Researcher: The target is the ArnR1-like winged helix-turn-helix domain-containing protein from Thermoprotei.

Target sequence: MAAPGKSKELKIITRPAITIADIINDVRKIALLQTIKSFGEITEKALIYLVKNIQDKDVNLGYRFFEIAGSLSSKELKEDIIALLYLGLLETNPRNKKLRVTSEGLEFLENHANKLGENAEKIPQLVEELRSKIIPIDAEQELSFKLLRISRRRRRR

Starting minibinder: MTRRQRREARKHARFLHRLARFFGVTLRIEVLPVDEDGRAVFNIHIESEYDDAYGYYQFIEDLRKLGIEVEE

Structure prediction before any mutation:
């Protein structure tokens, strides 16, 4: 198959793959959304490490992690990010590509964070405890995105 | 197209834009008449922010993982 150059036309046929009703008892997705709310805007890499570190402190959020070429990854975490983006509870800041909780996501948490049980308090506490460790990872990935964009502009000239 | 169908189509279009931003691609979306089953149908013009197609393929892959039909 020939790779598309810069653009392509597609036809997409869809129905709701998931709805808000599907996740109101999905403790894993609720916990992830709470984690992002507690940290604030966050890169995907920093979020991966934040969740891993929360789980290392015996708060099981339900994610499995594996390492490829020195980088940490999780299939389930990526799936949940995509689901939350689909549902409009999460969005990407177009300026820096960071994930953030939307107004709809904040309302969802207001209504459903109680389903986290004791983790409703533990997650914000751990995020604050881990913040200083995660901030450098977040800044490094943000810088990597900025440097990549600069490099590509130079090559195109 | 009914009012409900139009509202659903707009919701899906917003999702597509949010997902595209995550992968570094830009979309222009044309909303088409719903299909026989009332499903939203879109023509999508995809442009990558970068020279490579990595974000483009990831976008399509994740749409398919969600059960969305993509015709190339």
């Amino acid at each position: 198959m020939a790779a598309p150059g810069k653009s392509k036309e597609l036809k997409i046929i869809t129905r709701p793959a998931i709805t808000i009703a599907d996740i109101i008892n999905d403790v894993r997705k609720i916990a992830l959304l709470q984690t992002i709310k507690s940290f604030g805007e966050i890169t995907e890499k920093a979020l991966i490490y934040l969740v891993k570190n929360i789980q290392d402190k015996d708060v099981n959020l339900g994610y499995r992690f594996f390492e490829i070429a020195g980088s940490l990854s999780s299939k389930e975490l990526k799936e949940d990010i995509i689901a939350l983006l689909y549902l409009g509870l999460l969005e990407t800041n177009p300026r820096n590509k960071k994930l953030r909780v939307t107004s709809e996501g904040l309302e969802f948490l207001e209504n459903h964070a109680n389903k986290l049980g004791e983790n409703a308090e533990k997650i914000p506490q751990l995020v604050e405890e881990l913040r200083s460790k995660i901030i450098p990872i977040d800044a490094e990935q943000e810088l990597s995105f900025k440097l990549l964009r600069i490099s590509r502009r130079r090559r195109r000239r | 197209m009914t009012r409900r169908q139009r509202r659903e189509a707009r919701k899906h279009a917003r999702f597509l834009h949010r997902l595209a931003r995550f992968f570094g691609v830009t979309l222009r979306i044309e909303v088409l008449p719903v299909d026989e089953d009332g499903r939203a149908v879109f023509n999508i013009h995809i442009e990558s922010e970068y020279d490579d197609a990595y974000g483009y393929y990831q976008f399509i892959e994740d749409l398919r993982k969600l059960g969305i039909e993509v015709e190339e």

Modeller: All structures and binding outcomes here are computed predictions, not measurements.

Researcher: The first design makes binder substitutions R21N and I46A. R21, in helix 1, rests on target P94. I46, in strand 2, touches target L10 and pairs with the backbone of target K8. What happens?

Modeller: Predicted binding is greatly improved, and this becomes the current lead. N21 keeps the P94 contact and adds hydrogen bonds to the target's K97 and T92 backbone. A46 keeps its backbone pairing but leaves L10. A short, neutral amide may suit this lysine-bearing patch better than arginine, though either substitution could be responsible.

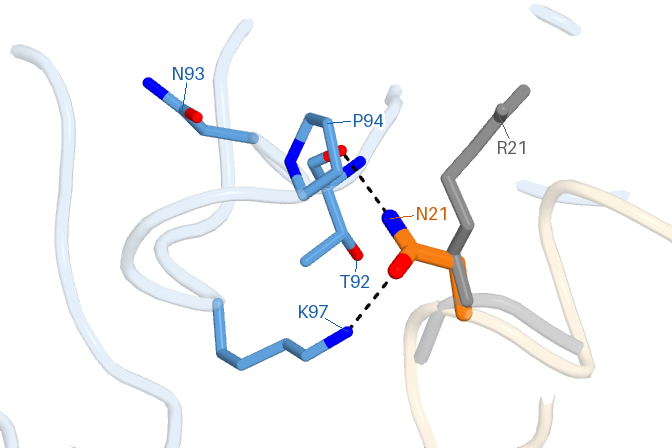
R21N, with the old side chain in gray, the new one in orange, and target T92, P94 and K97 in blue. Throughout, dashed lines are the polar contacts of just the one model drawn; the discussion ignores those that don't recur across predictions.

Researcher: What about R18V with D51W? R18, in helix 1, hydrogen-bonds to the backbone of target L85 and Y86 and touches target G88. Loop residue D51 forms a salt bridge with target R155.

Modeller: Predicted affinity falls sharply. The binder cannot be placed reliably, so its new contacts are unknown. Neither replacement can reproduce the charged side chain's interactions, a plausible cause, but their effects cannot be separated.

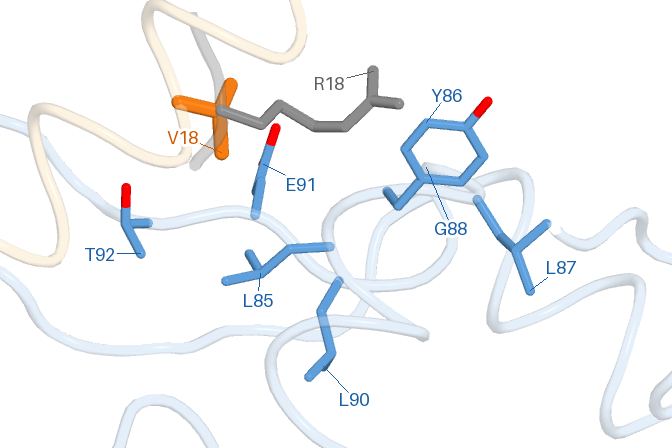
R18V with target L85, Y86, G88 and E91.

Researcher: Next, H12M comes with E47H. H12, in helix 1, lies against target T14, while E47, in strand 2, touches target S7 and forms a salt bridge with target R152.

Modeller: Predicted binding is reduced. M12 contacts target T14 and Y86, and H47 hydrogen-bonds to target S7 and R152. Giving up a charge pair may be costly, as may losing the polar ring at position 12.

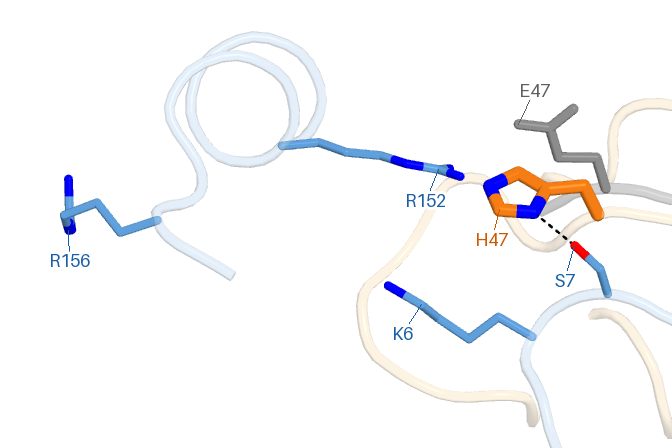
E47H with target K6, S7, R152 and R156.

Researcher: And H12F alone, replacing the histidine beside target T14 with a nonpolar ring?

Modeller: There is a large fall in predicted affinity. F12 loses the T14 contact and only grazes target I12. In this binder, phenylalanine seems to settle poorly into the space histidine occupies.

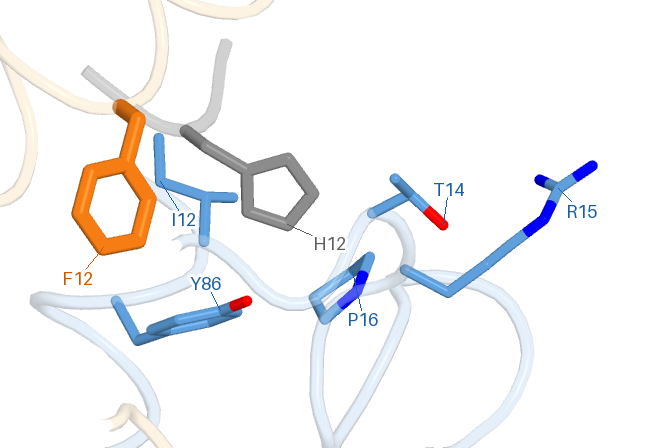
H12F with target I12, T14, R15 and Y86.

Researcher: Suppose H12F is paired with Y57N. Y57, in helix 2, lightly brushes the target's first three residues and its K8.

Modeller: Again, predicted binding is much reduced against the current lead. F12 now reaches target T14 and Y86, while N57 makes only a glancing contact with target K8. H12F alone also brings a large loss, so Y57N need not be to blame.

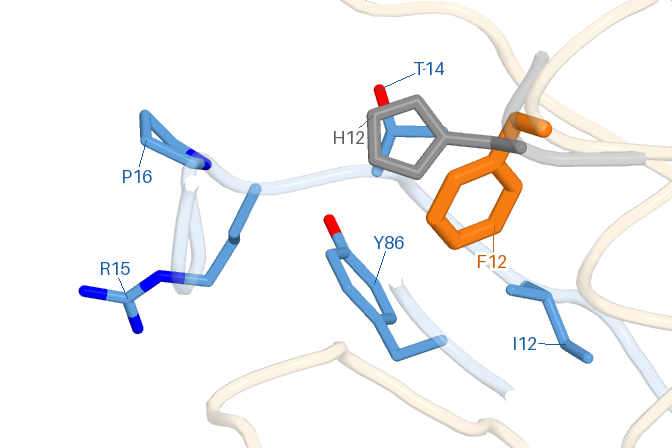
H12F in the design with Y57N, beside target T14, P16 and Y86.

Researcher: What does F59W do? F59, also in helix 2, only just reaches target L10.

Modeller: Predicted affinity falls, although W59 makes fuller contact with target L10 and I12. Binder A40 loses a hydrogen bond to target T14, so the larger ring may disturb the neighboring strand.

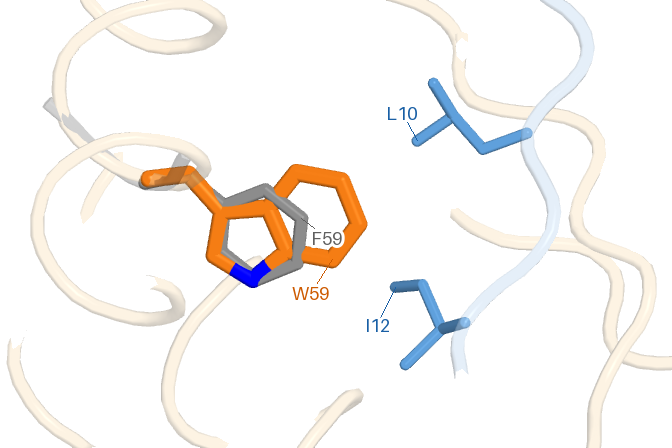
F59W with target L10 and I12.

Researcher: Another design combines L19R and D51F. L19, in helix 1, sits against target I82, and D51 has its salt bridge to target R155.

Modeller: The pair reduces predicted binding, and the binder shifts position. R19 forms a salt bridge with target E44, and F51 lies along target K6, S7 and K8. Binder R18 loses its hydrogen bonds to target L85 and Y86. The new contacts apparently do not repay those surrendered.

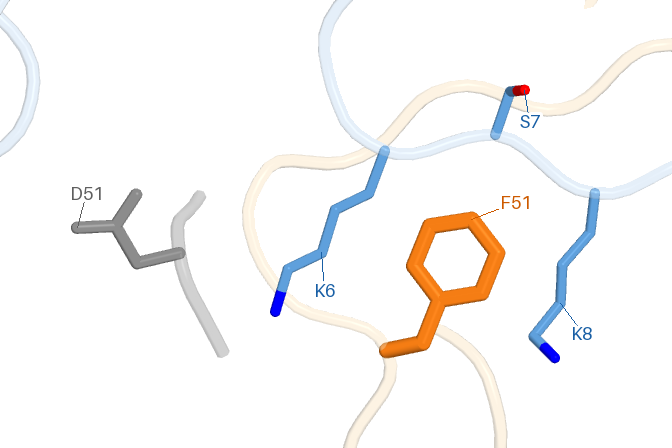
D51F with target K6, S7 and K8, the old binder overlaid on the new pose.

Researcher: How does I44V fare? I44, in strand 2, pairs with the backbone of target L10, and its side chain meets target L10 and I12.

Modeller: Predicted binding is improved, so V44 joins the current lead. Valine keeps the backbone bond and the I12 contact. Binder V70 now touches target L10, and binder D51 hydrogen-bonds to target S151. Removing one carbon may let the paired strands fit more comfortably.

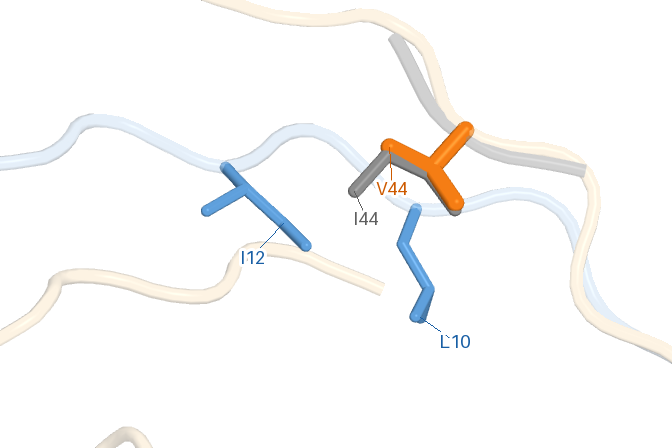
I44V with target L10 and I12.

Researcher: And R39N, in a binder loop where arginine leans on target I13?

Modeller: Predicted binding is essentially unchanged, and R39 stays. N39 touches target R15 instead. Binder H12 gains a hydrogen bond to target T14 as binder A40 loses one, and binder E69 forms a salt bridge with target R15. These exchanges may roughly cancel.

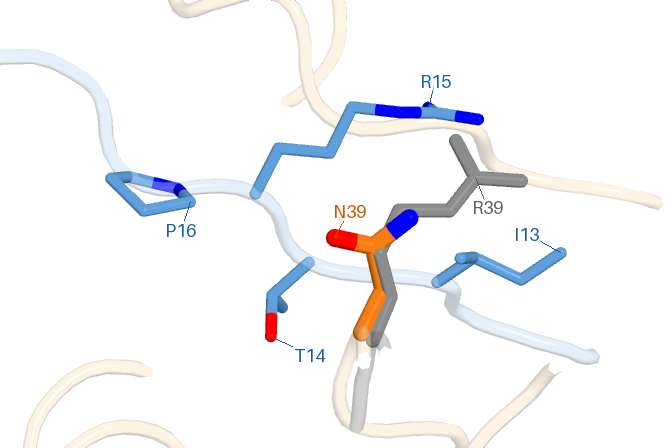
R39N with target I13, T14 and R15.

Researcher: F42, in strand 2, pairs with the backbone of target I12 and contacts target T14. What follows from F42W?

Modeller: A steep fall in predicted affinity. W42 retains both interactions, but binder A40 loses a hydrogen bond to target T14 and binder V41 loses contact with target I13. The bulkier indole probably unsettles its neighbors along the strand.

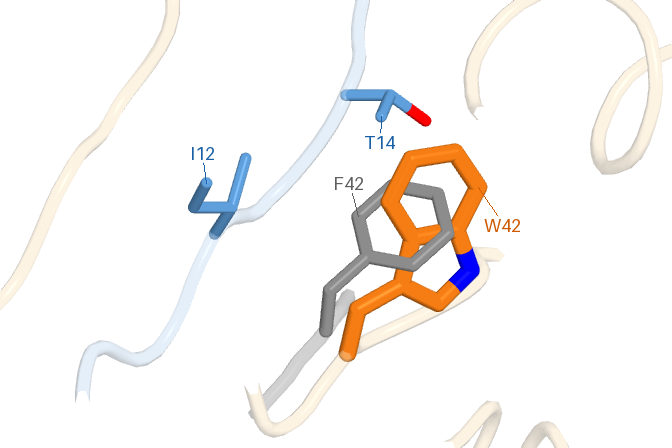
F42W with target I12 and T14.

Researcher: On the same strand, take V41F with H45Q. V41 touches target K11 and I13, and H45 lies against target E9 and hydrogen-bonds to it.

Modeller: Predicted binding is greatly reduced. F41 keeps only the I13 contact, and Q45 merely skims target K8 and E9. Binder S48 also loses its backbone pairing with target K6. This suggests a loosened strand, though it could come from either substitution.

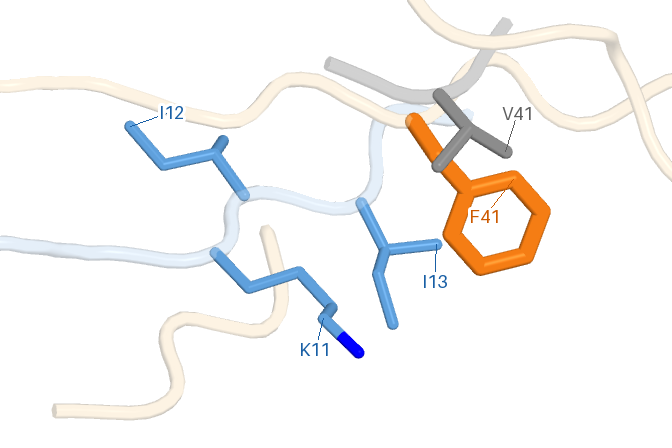
V41F with target K11, I12 and I13.

Researcher: What if H12F is combined with Y56V? H12 touches target T14, and Y56, in helix 2, covers target K8 and L10.

Modeller: Predicted affinity stays about level, so neither is carried forward. F12 contacts target I12 and T14, V56 keeps only K8, and binder F42 and F59 gain contacts with target I12 and L10, respectively. The cost of H12F therefore seems to depend on its surroundings. Y56V may offset it, or the V44 now present may make room.

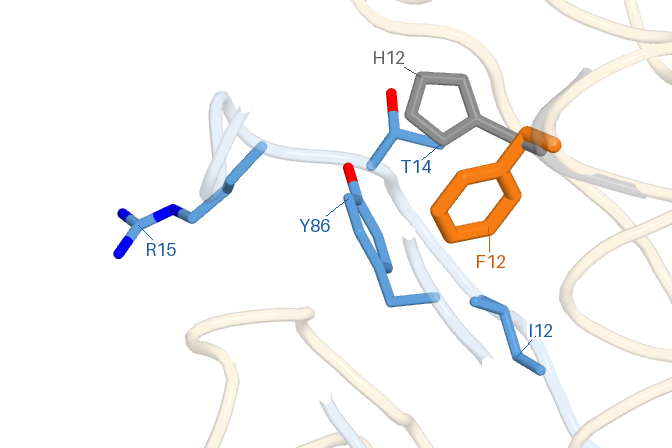
H12F in the design with Y56V, beside target I12, T14 and Y86.

Researcher: What about V44H? The valine touches target I12 and pairs with the backbone of target L10.

Modeller: Predicted binding is severely reduced, and no trustworthy bound arrangement emerges. Histidine is larger and more polar than valine, and probably fits badly beside those hydrophobic target residues.

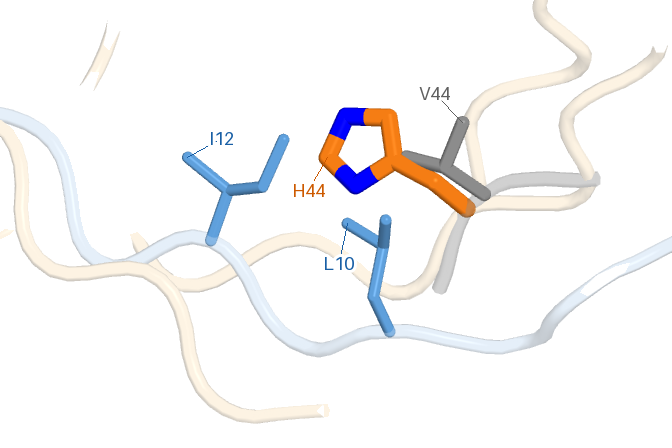
V44H with target L10 and I12.

Researcher: L16 reaches target I12 from helix 1. How does L16Y compare?

Modeller: Predicted affinity drops a long way. Y16 keeps that contact and adds a hydrogen bond to target T14, while binder F42 gains contact with target I12 and binder V70 loses it. Crowding is possible, but the contacts do not clearly explain so large a loss.

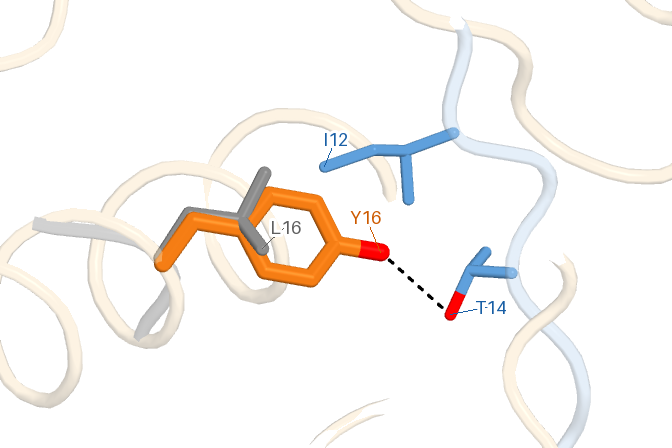
L16Y with target I12 and T14.

Researcher: Further along helix 1, F23 rests against target K78 and I82. What does F23Y give?

Modeller: Predicted affinity rises, making this the current lead. Y23 trades those contacts for a hydrogen bond to target K78. Binder H12 also gains hydrogen bonds to the target's Y86 and R15 backbone. The added hydroxyl offers the lysine a polar partner and may help seat the whole helix.

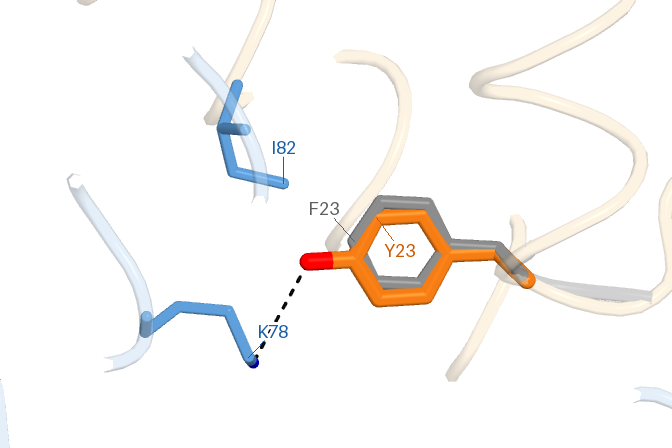
F23Y with target K78 and I82.

Researcher: Now consider L19V with D62Y. L19, in helix 1, and D62, in helix 2, both touch target I82.

Modeller: Together they strongly reduce predicted binding. Y62 still meets I82, but V19 leaves it and scarcely reaches target L85. Binder H12 loses its hydrogen bonds to target R15 and Y86. Both replacements tried for L19 forfeit the I82 contact, suggesting that leucine's reach and hydrophobicity matter, although neither appears alone.

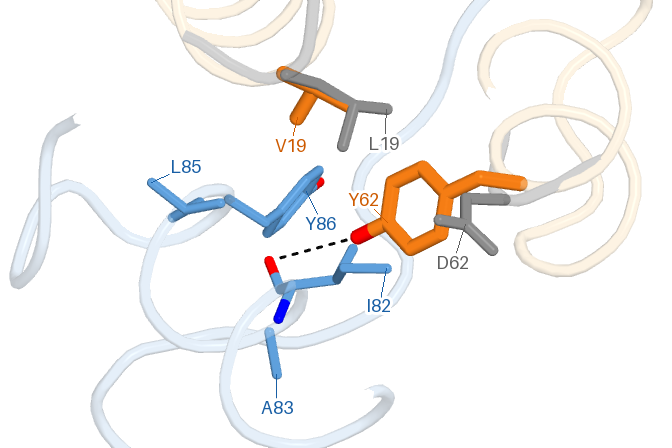
D62Y and L19V with target I82, L85 and Y86.

Researcher: And Y57N by itself? In the current lead, Y57 touches target A2 and hydrogen-bonds to its backbone.

Modeller: Predicted binding is about the same, and Y57 is retained. N57 gives up those interactions and just brushes target K8. That hold on the target's N-terminus seems to add little, consistent with H12F driving the loss when the two are paired.

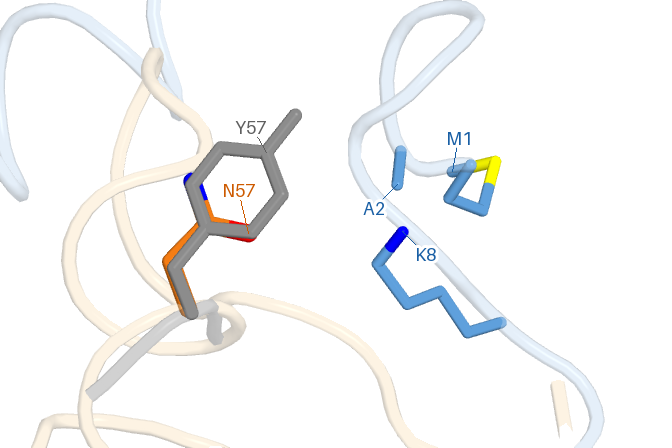
Y57N with target M1, A2 and K8.

Researcher: What happens with L16M, at the leucine touching target I12?

Modeller: It leaves predicted affinity effectively unchanged, so L16 stays. M16 makes the same contact. A flexible hydrophobic chain of similar size apparently fits where tyrosine's ring does not.

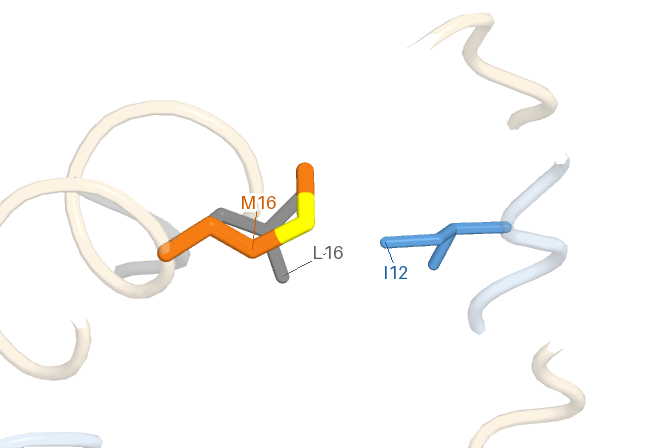
L16M with target I12.

Researcher: How about V44A with Y56V? V44 touches target I12 and pairs with target L10, while Y56 contacts target K8 and L10.

Modeller: Predicted binding is improved, and both enter the current lead. A44 keeps only its backbone bond, and V56 only the K8 contact. Binder R39, H45 and A53 gain interactions with target T14, S7 and G5, respectively. Smaller side chains may let the target strand settle closer, but neither substitution is tested alone.

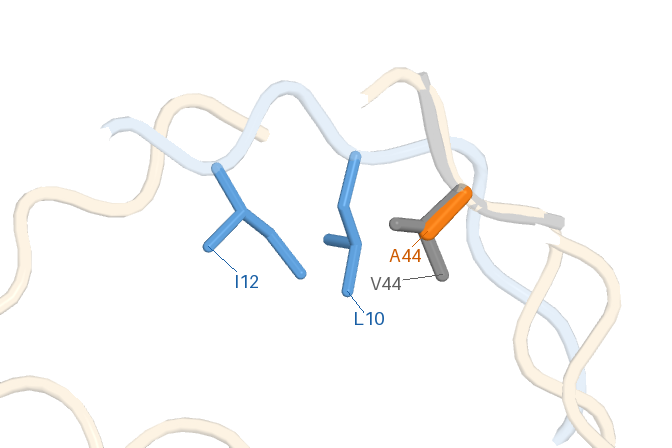
V44A with target L10 and I12.

Researcher: Which design comes out best overall?

Modeller: That one, with predicted binding greatly improved over the start. Relative to the starting sequence, it carries R21N, F23Y, I44A, I46A and Y56V.

Final sequence: MTRRQRREARKHARFLHRLANFYGVTLRIEVLPVDEDGRAVFNAHAESEYDDAYGVYQFIEDLRKLGIEVEE

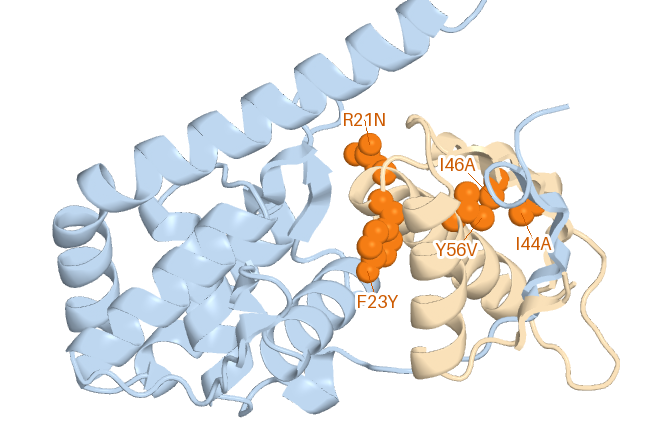
The final complex, with the target in pale blue, the binder in pale orange, and side chains that differ from the start as orange spheres.

Researcher: What does this target want from a binder?

Modeller: The predictions favor backbone pairing along the target's K6 to T14 stretch, supplied by binder A40, F42, A44, A46 and S48 on one side and E69 and E71 on the other. Around it, they favor small nonpolar side chains at binder positions 44, 46 and 56, with the clearest evidence at 44, and leucine or methionine at 16.

Binder helix 1 forms the other main contact. F15, L19 and F22 cover the hydrophobic surface around target I81, I82, L85 and Y86, although F15 and F22 are never varied. The favored designs border this with hydrogen-bonding side chains: binder H12 to target Y86, R18 to the target backbone, N21 to target T92 and K97, and Y23 to target K78. Acidic binder residues E47, E49 and D51 meet target R152, R149 and R155.

The predictions disfavor added bulk beside the target strand, namely tyrosine at 16, tryptophan at 42 or 59, and histidine at 44, even when it brings new contacts. Phenylalanine at 12 is risky, and the paired substitutions suggest caution in replacing binder R18, L19, V41, H45, E47 or D51.